# Nanobody variants against an EFTu/EF1A C-terminal domain protein

The target is a translation elongation factor EFTu/EF1A C-terminal domain-containing protein from Luteimonas.

Target sequence: MRKTSTLLAATVLSACAAAAANDAQPRGYGVGEEIPVTLTLHTSNGEPRGRQTPIFSKYRPTVSFAGGPEIVCSVSIPRQVRSIAPGQTAEASLNCQEAVAVAPAATGFVVLERGRQIGTGEVRLPPAP

Starting nanobody, numbered sequentially along the chain: QVQLAETGGGLVQPGGARTLSCAASESISSFLFIGWYRQAPGKPRELVAEIRIDGEIDYGDSLKGRFTISRDNAANTVNLQMNNLAPEDTALYYCNAGVYRGGKLYDYWGQGTQVTVSS

All structures and binding effects here are computed rather than measured, so they may be mistaken.

## The three binding loops

How does the starting design, the first reference, respond to Phe33 to Glu in CDR1 with Asp58 to Thr in CDR2?

Result: The variant ranks worse. Neither it nor the reference settles into a reliable modelled complex, so contacts cannot explain the difference.

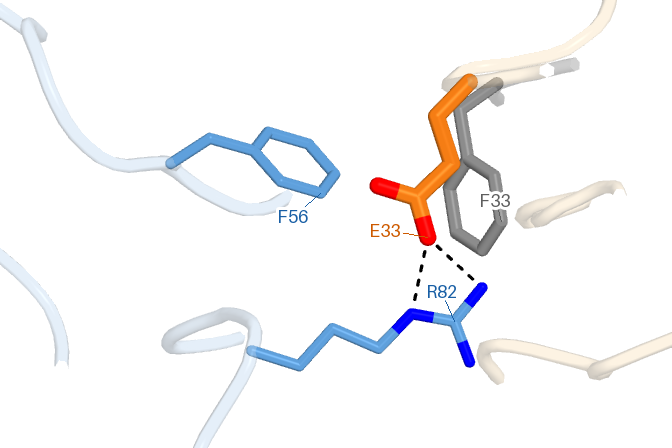
Binder Phe33 to Glu beside target Phe56 and Arg82, with the old side chain gray, the new one orange and target residues blue. In every panel, a dashed line is a polar contact in that particular model; the text counts only contacts that most of the models share.

What follows from Leu32 to Met together with Phe33 to Met in CDR1?

Result: The calculation disfavors the pair. Both positions stay hydrophobic and become more flexible, but the placement remains too uncertain to say why this fares worse.

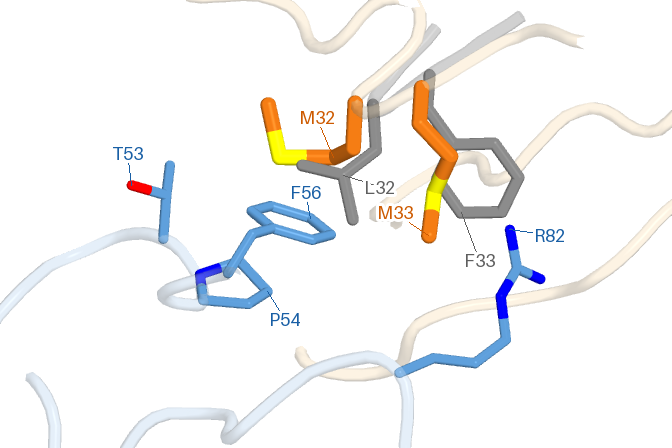
Leu32 to Met and Phe33 to Met, with target Thr53, Pro54, Phe56 and Arg82.

What is the effect of Gly98 to Leu in CDR3?

Result: Predicted binding is greatly improved, and this variant becomes the reference. A well-defined complex appears, with Leu98 against target Arg82. Glycine has no side chain to offer, whereas leucine plausibly covers the arginine's hydrocarbon stem and may also steady the loop.

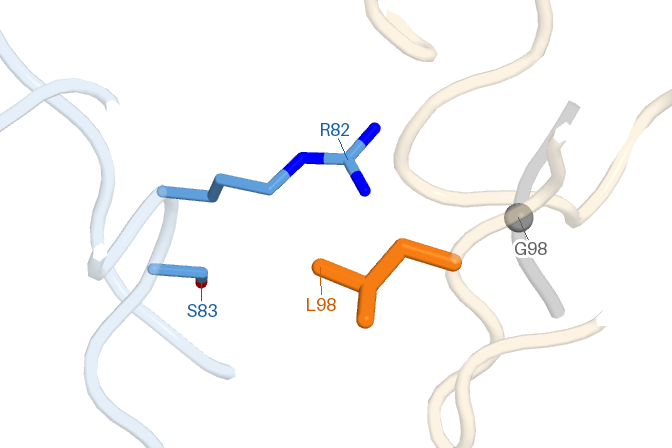
Gly98 to Leu, with target Arg82 and Ser83.

How does Asp58 to Ile in CDR2 compare?

Result: The edit is predicted to be neutral and is not kept. The salt bridge from Asp58 to target Arg79 disappears, and isoleucine finds no lasting partner. However, binder Tyr37 gains a hydrogen bond to Arg79 and binder Glu50 a salt bridge, which probably compensates.

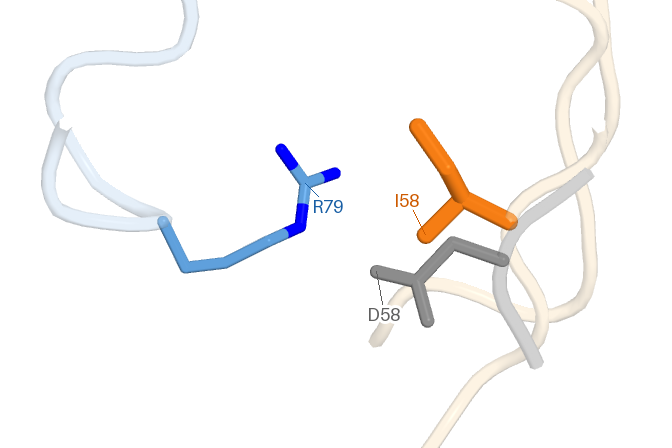
Asp58 to Ile, with target Arg79.

What happens when Leu32 to Met is paired with Phe33 to Ile?

Result: This variant ranks worse. Met32 still meets target Pro54 and Phe56, but Ile33 touches only Phe56, where the phenylalanine also reached Arg82. Binder Ile53 loses target Phe56, and binder Tyr100 trades target Ala85 for Thr53. Removing the ring may loosen the hydrophobic cluster, though the two edits cannot be separated.

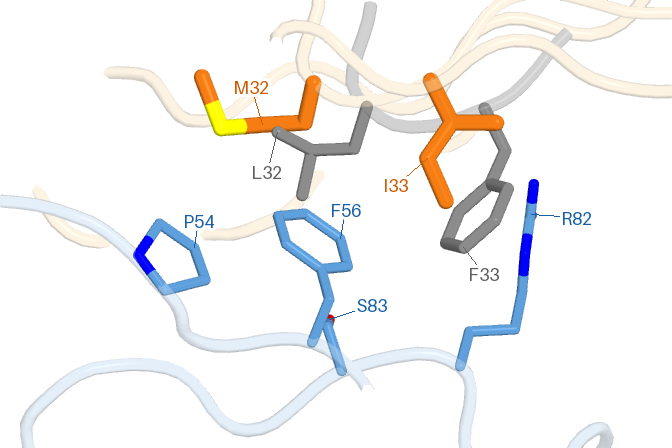
Leu32 to Met and Phe33 to Ile, with target Pro54, Phe56, Arg82 and Ser83.

## Charged positions in CDR2 and CDR3

How do Glu50 to Gln and Glu56 to Asp in CDR2 fare together?

Result: The pair is predicted to be beneficial, and both edits enter the reference. Gln50 hydrogen-bonds to target Arg82 in place of the glutamate's salt bridge. The shorter Asp56 keeps the salt bridge to target Lys58 but no longer lies against it. These contacts do not explain the gain, although a neutral amide may be easier to bury than an acid.

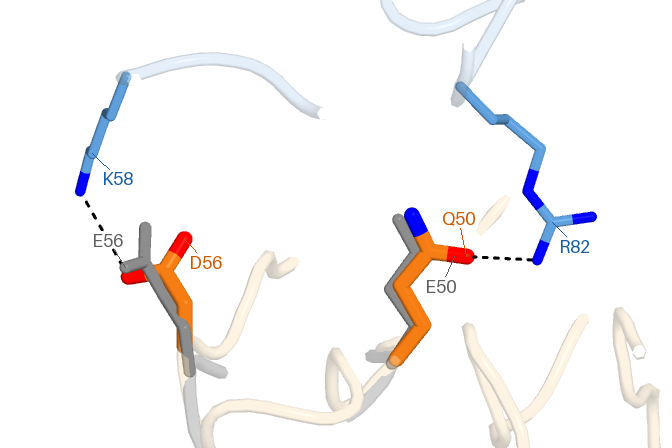
Glu56 to Asp and Glu50 to Gln, with target Lys58 and Arg82.

What does the calculation make of Asp58 to Ser with Leu98 to Val?

Result: It strongly disfavors them. The complex becomes uncertain, leaving no dependable counterpart to Asp58's salt bridge with target Arg79 or Leu98's contact with target Arg82. Since Asp58 was replaceable earlier, valine's shorter reach is the likelier cause, but neither edit is tested alone.

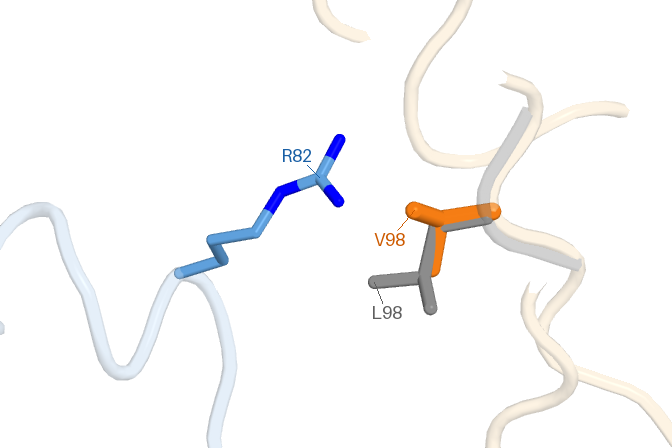
Leu98 to Val, overlaid on the reference pose, with target Arg82.

Where does Asp107 to Tyr in CDR3 leave the design?

Result: Predicted binding is sharply reduced. Asp107 forms a salt bridge with target Arg82. With tyrosine there, the nanobody docks differently, resting the ring on target Gly30 and Val31 and hydrogen-bonding to the Val31 backbone. The acid seems to help anchor the original arrangement.

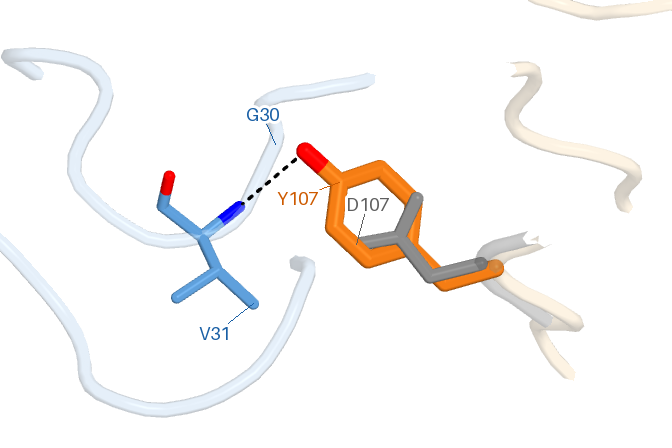
Asp107 to Tyr, with the old binder overlaid on the new pose, beside target Gly30 and Val31.

## Side-chain size and polarity across the loops

What comes of Leu32 to His in CDR1?

Result: The variant ranks far worse. Leu32 nestles against target Pro54 and Phe56, whereas the histidine variant cannot be placed with confidence. A rigid, polar ring probably suits this nonpolar surface poorly.

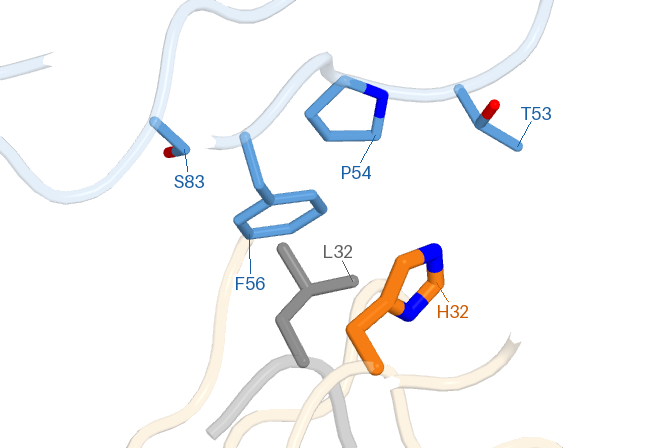
Leu32 to His, with target Thr53, Pro54, Phe56 and Ser83.

How is Leu105 to Tyr in CDR3 judged?

Result: It is predicted to be strongly deleterious. Leu105 touches target Ala85, but tyrosine holds no consistent contact and the nanobody shifts. Binder Leu32 loses target Pro54, and binder Asp107 loses its salt bridge to target Arg82. The larger side chain may not fit the original arrangement.

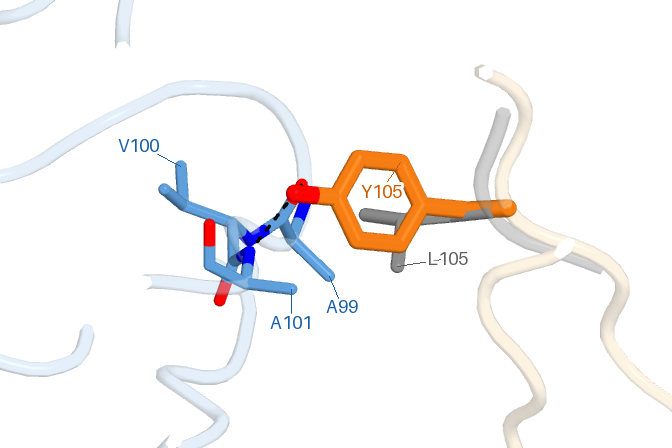
Leu105 to Tyr, with the old binder overlaid on the new pose, beside target Ala99, Val100 and Ala101.

What is the outcome of Leu98 to Arg with Gly102 to Asn, both in CDR3?

Result: Predicted binding is improved, and the reference takes on both edits. Like leucine, Arg98 lies along target Arg82, and it adds hydrogen bonds to target Ser83 and the backbone of target Val81. These may outweigh the cost of bringing like charges together. Position 102 has no stable target contact before or after, so the contacts point toward Arg98, although an effect of Asn102 on loop shape cannot be excluded.

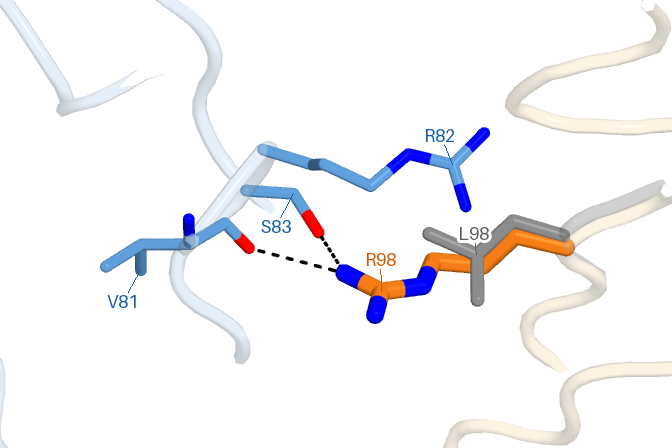
Leu98 to Arg, with target Val81, Arg82 and Ser83.

What does Ile34 to Val in CDR1 do?

Result: Predicted binding is essentially unchanged, and the reference keeps Ile34. Neither side chain engages the target consistently, which fits the indifference to losing a methyl group.

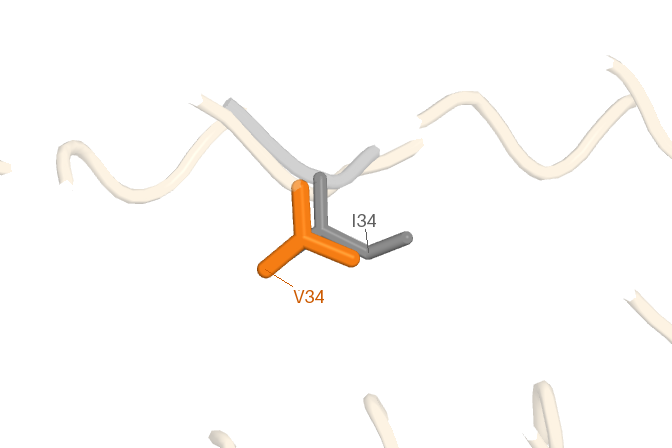
Ile34 to Val, with no target residue near enough to be drawn.

How does Asp58 to Glu in CDR2, combined with Leu105 to Thr in CDR3, compare?

Result: The calculation favors this variant, which becomes the reference. Glu58 only grazes target Arg79, where aspartate made a salt bridge, and Thr105 only brushes target Ala85, which leucine leaned on. Both contacts fade, so they do not account for the gain, and neither edit can be credited alone.

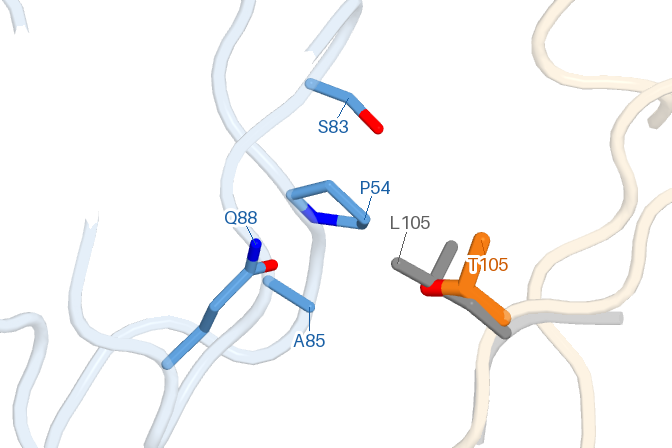
Leu105 to Thr, with target Pro54, Ser83, Ala85 and Gln88.

## Contacts around target Pro54 and Arg82

What happens with Leu32 to Phe in CDR1 and Arg98 to Gly in CDR3?

Result: The variant ranks much worse and has no trustworthy docked structure. Glycine removes the side chain that engages target Val81, Arg82 and Ser83, while phenylalanine adds bulk where Leu32 meets target Pro54 and Phe56. The uncertainty echoes the starting design, which also has Gly98.

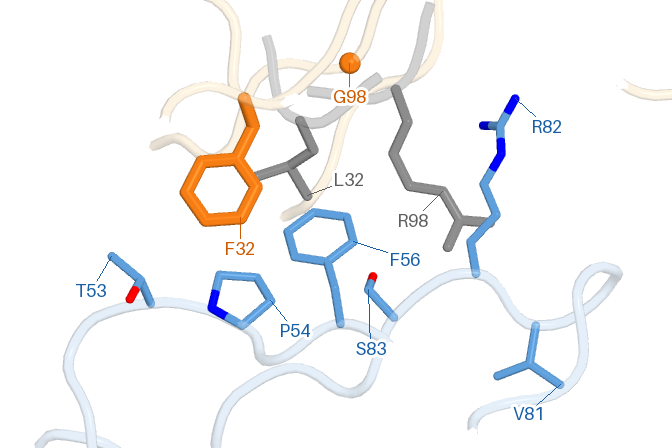
Leu32 to Phe and Arg98 to Gly, with target Pro54, Phe56, Val81, Arg82 and Ser83.

What is the effect of Tyr100 to Asp in CDR3?

Result: The edit is strongly disfavored by the calculation. Tyr100 spreads across target Pro54, Ala85 and Pro86, and with aspartate the model finds no convincing placement. Aromatic rings stack well on prolines, and a small, charged side chain is unlikely to replace that broad nonpolar contact.

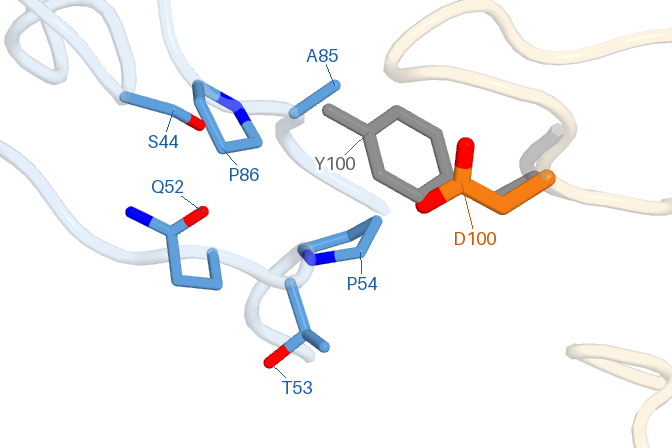
Tyr100 to Asp, overlaid on the reference pose, with target Pro54, Ala85 and Pro86 among its neighbors.

How does Leu32 to Phe fare on its own?

Result: Predicted binding is reduced. Phe32 touches target Pro54 and Phe56 just as leucine does, so the penalty may reflect a poorer fit in shape. The loss is milder than when Arg98 to Gly accompanies it, which supports an important role for Arg98.

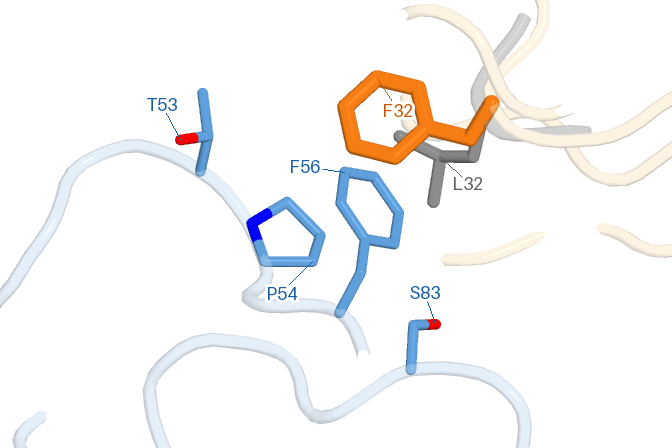
Leu32 to Phe, with target Thr53, Pro54, Phe56 and Ser83.

What follows from Glu58 to Leu in CDR2 with Asp107 to Tyr in CDR3?

Result: The pair is predicted to be highly deleterious, and the complex becomes ill-defined. Glu58 has only a glancing contact with target Arg79, whereas Asp107 has a salt bridge with target Arg82. Tyr107 was already costly alone, making it the likelier cause, though Leu58 may contribute.

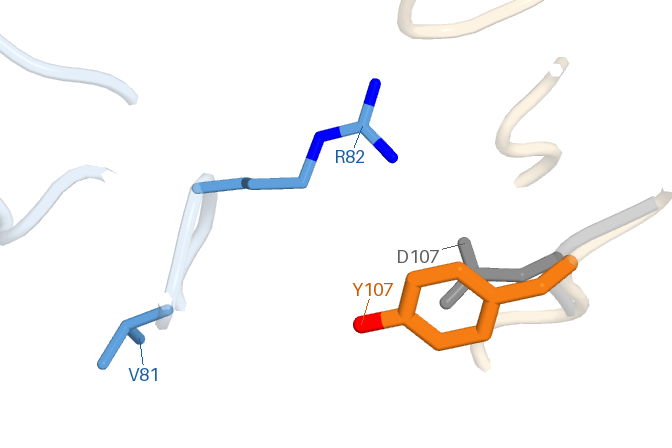
Asp107 to Tyr, overlaid on the reference pose, with target Val81 and Arg82.

## What this target wants from a binder

The best design overall carries Glu50 to Gln, Glu56 to Asp, Asp58 to Glu, Gly98 to Arg, Gly102 to Asn and Leu105 to Thr. It ranks far better than the start, and its interface with the target's loops is predicted with confidence.

Final sequence: QVQLAETGGGLVQPGGARTLSCAASESISSFLFIGWYRQAPGKPRELVAQIRIDGDIEYGDSLKGRFTISRDNAANTVNLQMNNLAPEDTALYYCNARVYRNGKTYDYWGQGTQVTVSS

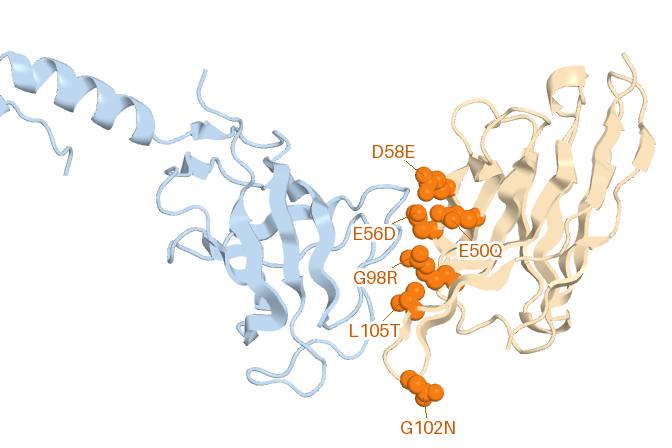
The whole final complex, with the target pale blue, the binder pale orange and side chains that differ from the start as orange spheres.

The predictions favor surrounding target Arg82. Binder Phe33 and Arg98 lie against it, Gln50 and Asn96 hydrogen-bond to it, and Asp107 pairs with its charge. Position 98 appears to need reach: leucine serves, and arginine adds hydrogen bonds, while variants with glycine or valine fare poorly. Position 107 is best left acidic rather than changed to tyrosine.

They also favor well-fitted nonpolar cover for target Pro54, Phe56, Ala85 and Pro86, supplied by binder Leu32, Phe33, Ile53 and Tyr100. Leucine outranks histidine and phenylalanine at 32, and aspartate is to be avoided at 100. Every variant replacing Phe33 ranks worse, though each carries a second edit.

Elsewhere in the model, binder Asp56 and Asp61 pair with target Lys58 and Arg79, respectively. Binder Leu47 also rests against Arg79, and binder Arg52 touches target Phe56 and hydrogen-bonds to the backbone of target Ser57, although positions 47, 52 and 61 are never varied. The predictions leave some freedom at binder positions 34 and 58, and at 105 they accept a small threonine while disfavoring a bulky tyrosine.